Engineer: The starting design is an 89-residue minibinder against a phage gp6-like head-tail connector protein from Phyllobacteriaceae.

Target: MAVNLADLKAECRVLHSHEDTLLQRKLDTAKIFVESRIGQKLDEFEDGVPAPLDEAVLKVAAHLYEWRGVASETALTQIPEGFRALVNIYRKRPFA

Starting design: SNHISAVIPGDDVYKLIFPDGTEIDIDLETASPEELKKIMDKIEKLIKEQKLSDPYDEFIQDMKEAFKKDPELGPALIEAFIMFAKMMQ

How does it sit?

Analyst: Every structure and outcome here is a computed prediction, not a measurement. The binder's third helix carries most of the interface. Its A76, L77, A80, M83 and M87 cover a largely hydrophobic surface including target T29, I32, F33, L64 and I79. Binder E79 and the loop residue D12 form salt bridges with target R25 and K26. Each trial builds on the current lead, the best design so far.

Engineer: If the binder carried D12I, replacing that loop aspartate, would binding get stronger?

Analyst: No, it is predicted to weaken instead. I12 makes no lasting contact, and losing the charge pairing with target R25 and K26 is the likely cost.

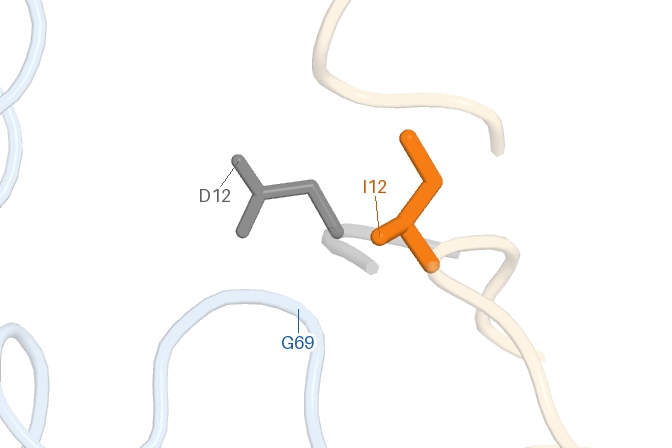
D12I near target G69, with the old binder laid onto the new pose, the old side chain gray, the new one orange and the target blue. The close-ups each come from a single predicted structure, whose polar contacts are dashed; only those that persist from model to model count as bonds in the text.

Engineer: Binder I8, in a loop, grazes target G69, V70 and A71. Is I8V a neutral substitution?

Analyst: Yes, it is predicted to be neutral. Valine brushes target A71, S72, E73 and L76, so one light contact seems to replace another.

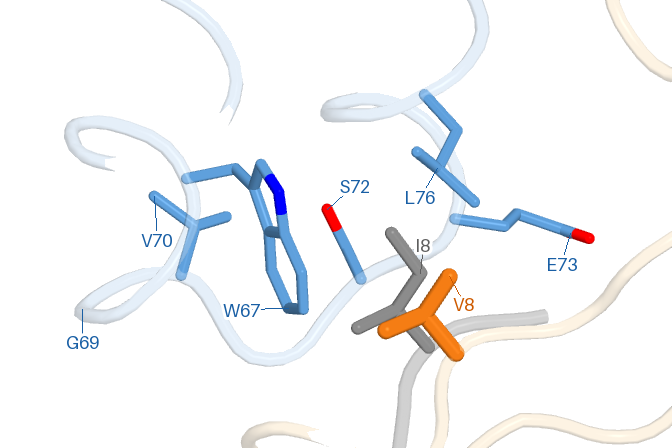
I8V with target W67, G69, V70, S72, E73 and L76.

Engineer: Besides its salt bridges, binder E79 hydrogen-bonds to target T29 and rests against it. Is E79N favourable or unfavourable?

Analyst: Strongly unfavourable, in the prediction. Asparagine still touches target T29 but loses the hydrogen bond and the bridges, while binder D12 loses its bridge to target K26. A shorter, uncharged side chain probably cannot hold this basic patch.

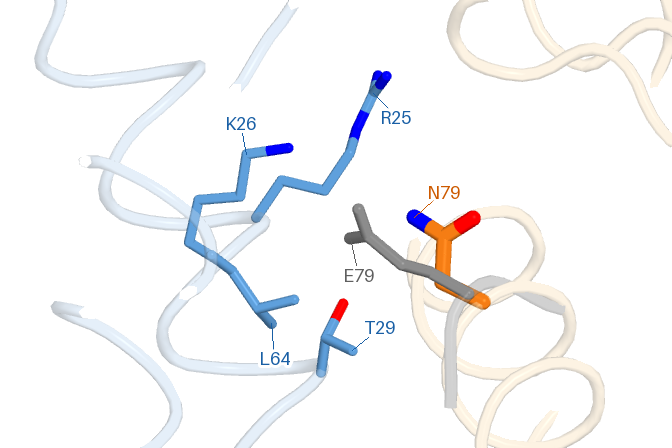
E79N with target R25, K26, T29 and L64.

Engineer: On the third helix, K86 touches target L76 and hydrogen-bonds to its backbone, while binder M87 meets target F33, R37 and I79. Weaker or stronger with K86E/M87L?

Analyst: Neither, as modelled. Leucine keeps methionine's partners, and glutamate stays against target L76 without the hydrogen bond. Binder I8 gains a backbone hydrogen bond with target S72. The preserved packing may be why little changes.

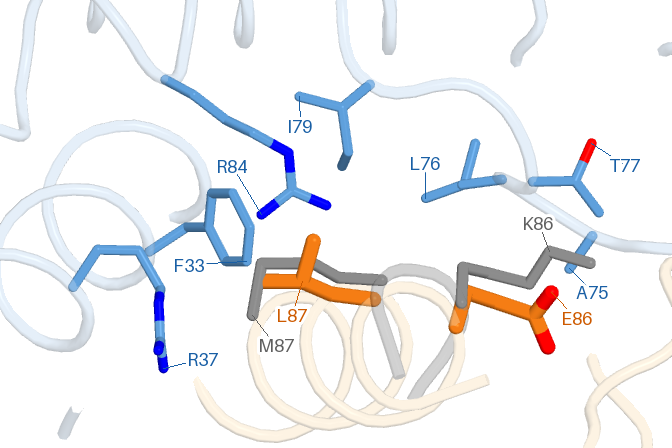
K86E/M87L with target F33, R37, L76 and I79.

Engineer: Binder loop residue P9 skims target A71, and binder E79 holds target R25, K26 and T29. Would P9L/E79W strengthen binding?

Analyst: No, predicted binding is far weaker, and the placement is too uncertain to describe contacts. Swapping an anchoring charge for a bulky ring is a plausible cause, though the proline's loss may contribute.

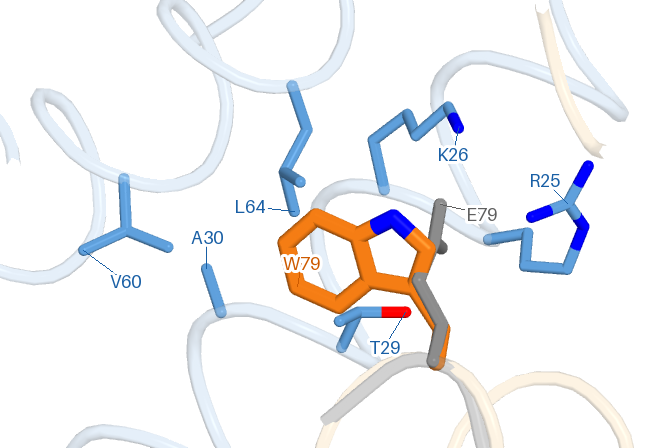
E79W, with the variant laid onto the earlier design's pose, near target R25, K26, T29 and L64.

Engineer: Binder D11, in the loop, has only glancing contact with target R68 and G69. Is D11Y neutral?

Analyst: No, it is predicted to be beneficial, and it becomes the current lead. Tyrosine hydrogen-bonds to target R25 and K26 and lies against K26 and R68. The pose shifts, bringing binder Y14 and E79 against target L76, although binder D12 loses its bridge to target K26. The ring's reach and polar tip probably let an underused position join the interface.

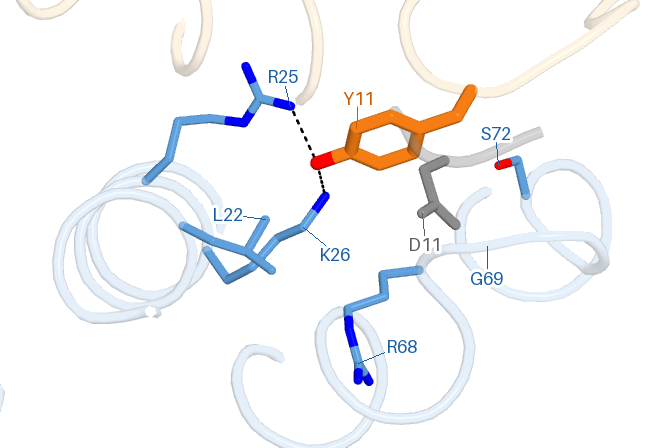
D11Y with target R25, K26, R68 and G69.

Engineer: Binder A76, on the third helix, now sits against target R25, D28 and T29. Is A76V favourable or unfavourable?

Analyst: Unfavourable by a large predicted margin. Valine contacts target D28, T29 and I32, and the binder shifts, its L73 leaving target D28 and its P75 leaving target R25. The helices probably approach too closely here for a branched side chain.

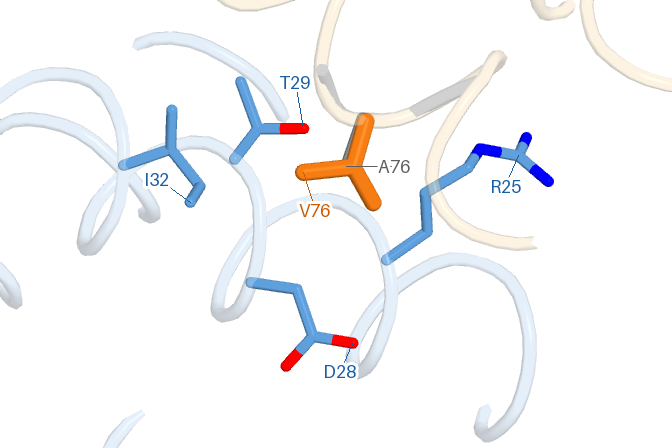
A76V with target R25, D28, T29 and I32.

Engineer: Further along that binder helix, I82 only just reaches target L76. Weaker or stronger with I82L?

Analyst: Weaker, according to the prediction. Leucine has no stable contact, and binder E79 and M83 both lose touch with target L76. Its different shape may disturb its neighbours, since there is little direct contact to lose.

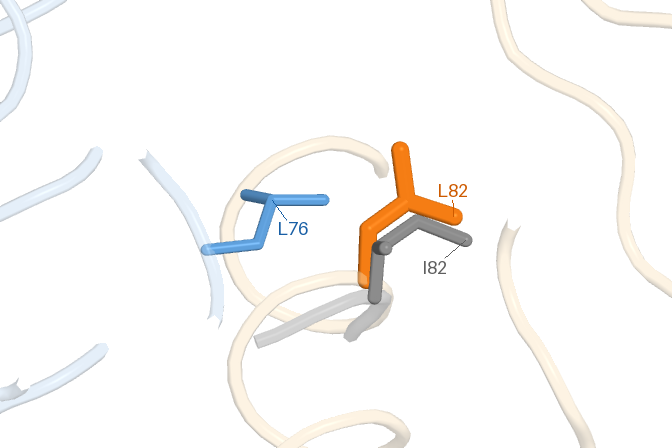
I82L with target L76.

Engineer: Binder M83 nestles against target F33, L64 and L76, while binder K86 forms a salt bridge with target E73 and touches T77. Would M83F/K86Q bind more strongly?

Analyst: No, it is expected to bind more weakly. Phenylalanine meets target F33, V60 and H63, and glutamine touches target L76 with no salt bridge. The lost charge, the rigid ring or both could be responsible.

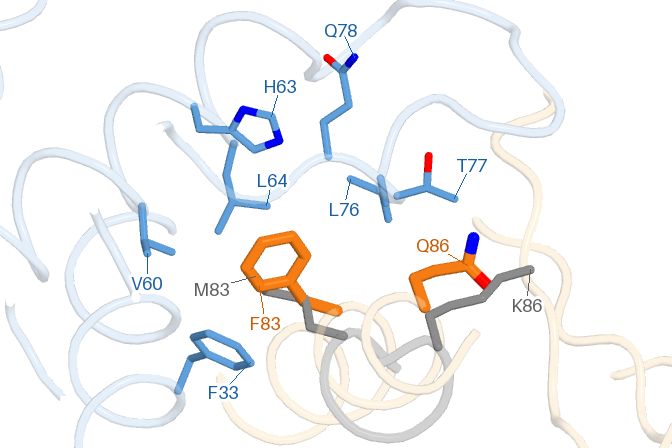
M83F/K86Q with target F33, V60, H63, L64, L76 and T77.

Engineer: F59, on the binder's second helix, leans on target S36. Is F59L neutral?

Analyst: No, it is predicted to be highly detrimental. Leucine still touches target S36, but binder I8 loses target E73, and binder E79 and M83 lose target L76. The local contact doesn't explain so large a drop; perhaps the ring supports the binder's own helix packing.

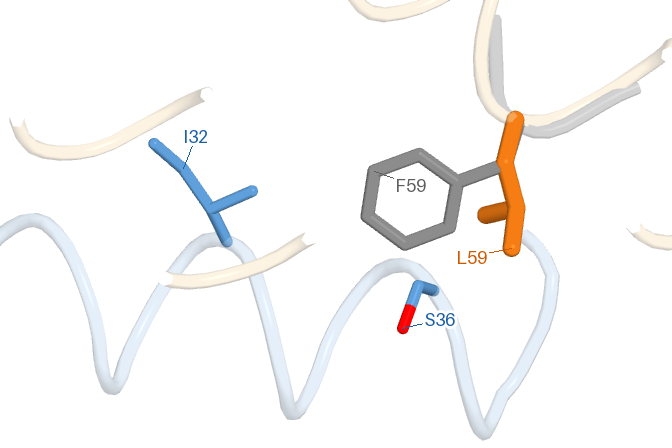
F59L with target I32 and S36.

Engineer: Back on the third helix, L77 contacts target I32, and binder M87 contacts target F33 and R37. Is L77Y/M87W favourable or unfavourable?

Analyst: Favourable, as computed, so both join D11Y in the current lead. Tyrosine stays on target I32. Tryptophan spreads across target F33, V60, H63, Q78, I79 and P80 and hydrogen-bonds to the target's L76 backbone. Filling that pocket with a large ring bearing a hydrogen-bond donor could explain the gain, but neither substitution is isolated, so the credit belongs to the pair.

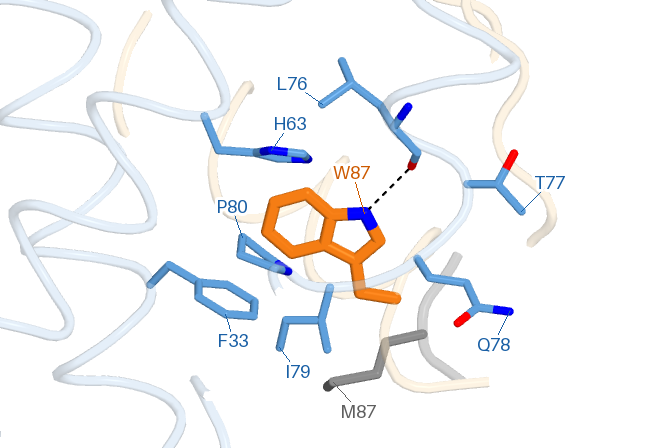
M87W with target F33, H63, L76, Q78, I79 and P80.

Engineer: Q50, on the binder's first helix, has no regular target partner, while its loop residue M88 lies against target F33 and R37. Weaker or stronger with Q50N/M88R?

Analyst: Neither, in the prediction. N50 stays out of the interface, arginine only grazes target R37 and A96, and binder E79 loses its bridge to target R25. The contacts don't explain why those losses are tolerated.

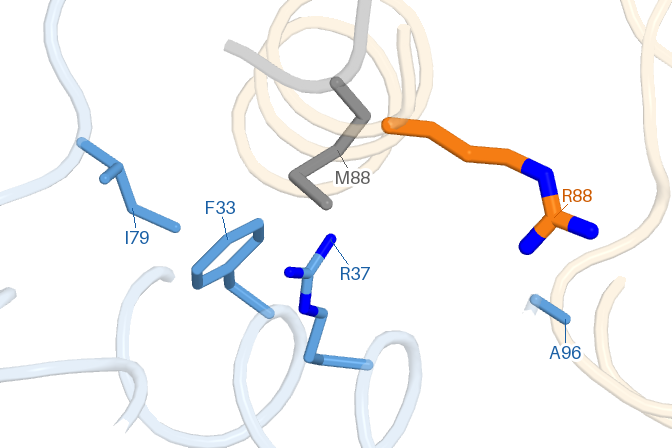
M88R with target F33, R37, I79 and A96.

Engineer: Y14, on the binder's second strand, brushes target K26. With Y14L, would binding get stronger?

Analyst: No, modelled binding weakens. Leucine makes no lasting contact. Binder W87 trades target V60, H63 and the L76 backbone hydrogen bond for target R37 and R84, suggesting an indirect effect on how the tryptophan sits.

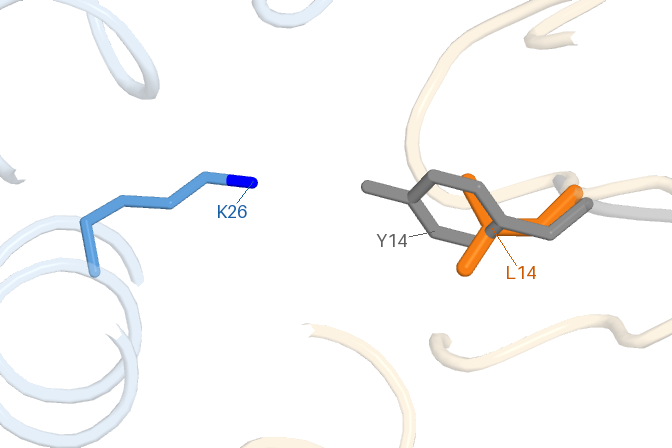
Y14L with target K26.

Engineer: Binder M83 now rests on target F33 and L64. Is M83L neutral for binding?

Analyst: Yes, the prediction is neutral, so the current lead keeps methionine. Leucine reaches the same partners, and a similarly sized aliphatic side chain appears sufficient.

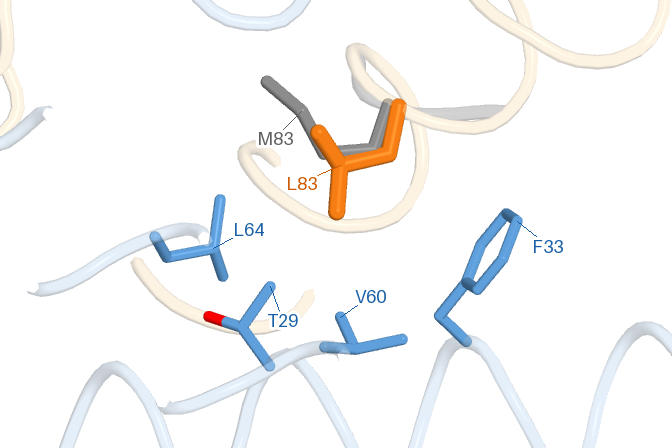
M83L with target T29, F33, V60 and L64.

Engineer: I39K/M83L pairs that substitution with one at binder I39, a first-helix residue outside the interface. Favourable or unfavourable?

Analyst: Neither; it looks neutral in the prediction. L83 again meets target F33 and L64, and binder K39 finds no partner, which probably accounts for the lack of change. Binder E79 loses its bridge to target R25 without evident cost.

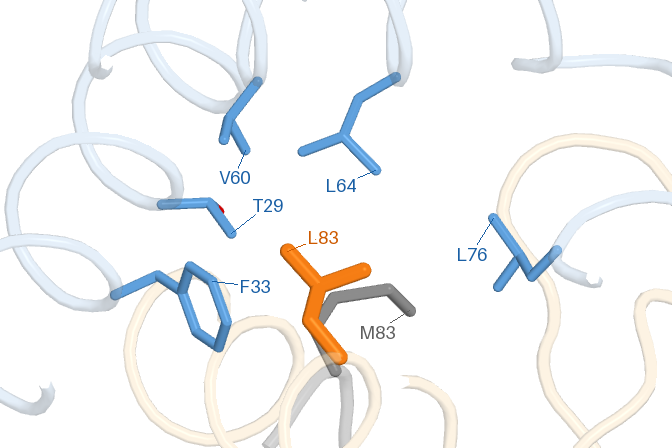
M83L with target T29, F33, V60, L64 and L76.

Engineer: Binder I82 has no persistent target contact in the current lead. Weaker or stronger with I82A?

Analyst: Neither, as modelled. Alanine also stays clear, while binder Y11 leaves target G69 for K26 and hydrogen bonds to the target's L64 and Y65 backbones. Bulk seems unnecessary here, so the I82L penalty may reflect leucine's shape or the earlier design it sits in.

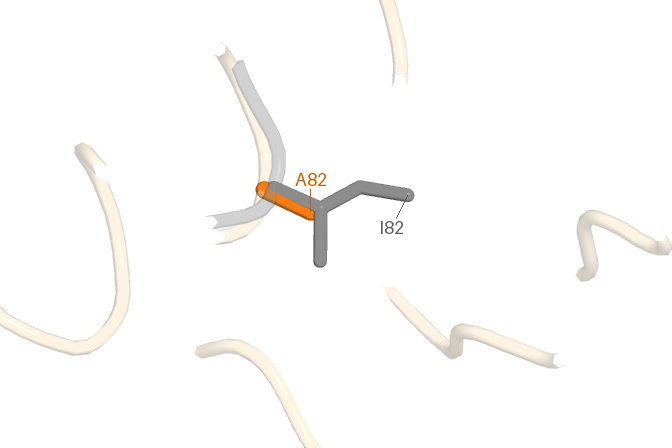
I82A, with no target residue close enough to be drawn.

Engineer: E58, on the binder's second helix, lacks a stable contact, whereas its E79 still engages target R25, K26 and T29. Would E58S/E79G strengthen binding?

Analyst: No, it is predicted to weaken greatly. S58 remains uninvolved, and glycine loses the salt bridges and hydrogen bond, scarcely reaching target T29. Glycine may also destabilise the helix. Given E79N, position 79 is the likelier cause, though E58S is not tested alone.

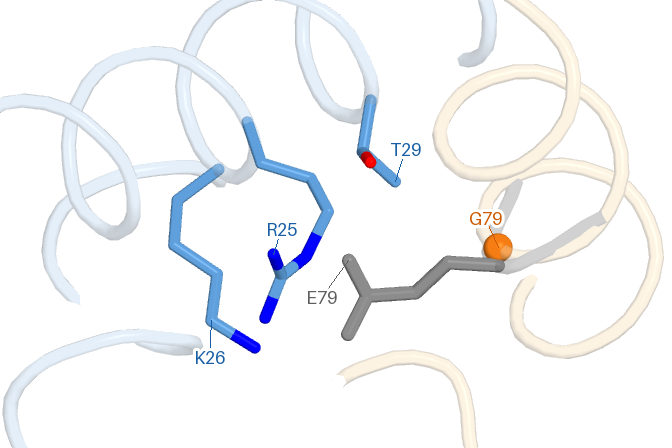
E79G with target R25, K26 and T29.

Engineer: Which design comes out best overall?

Analyst: The one carrying D11Y/L77Y/M87W. It is predicted to bind far better than the start, with a confidently modelled interface.

Final design: SNHISAVIPGYDVYKLIFPDGTEIDIDLETASPEELKKIMDKIEKLIKEQKLSDPYDEFIQDMKEAFKKDPELGPAYIEAFIMFAKWMQ

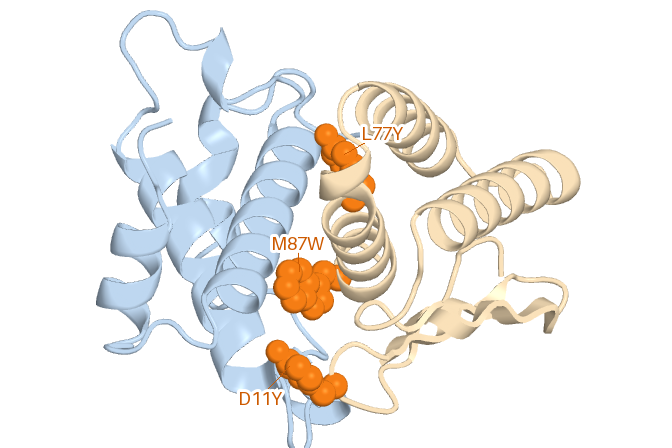
The whole final complex, with the target pale blue, the binder pale orange and side chains that differ from the start as orange spheres.

Engineer: What does this target want from a binder?

Analyst: The predictions favour acidic side chains facing target R25 and K26, supplied by binder D12 and especially E79, which also hydrogen-bonds to target T29. Every variant lacking that glutamate fares far worse. They also favour tyrosine at binder position 11, which ends up against target R68 and G69, although its partners vary between designs.

Along the binder's third helix, size seems to need matching to the available space. Alanine suits the close approach at 76, and methionine or leucine at 83 covers target F33 and L64. Binder Y77 and W87 are favoured together, with tyrosine on target I32 and tryptophan in the pocket around target F33, H63 and I79.

The predictions argue against removing those acids, putting valine at binder position 76, or introducing M83F/K86Q. They also disfavour leucine in place of binder F59, Y14 or I82, so a residue with little direct contact is not automatically free to change.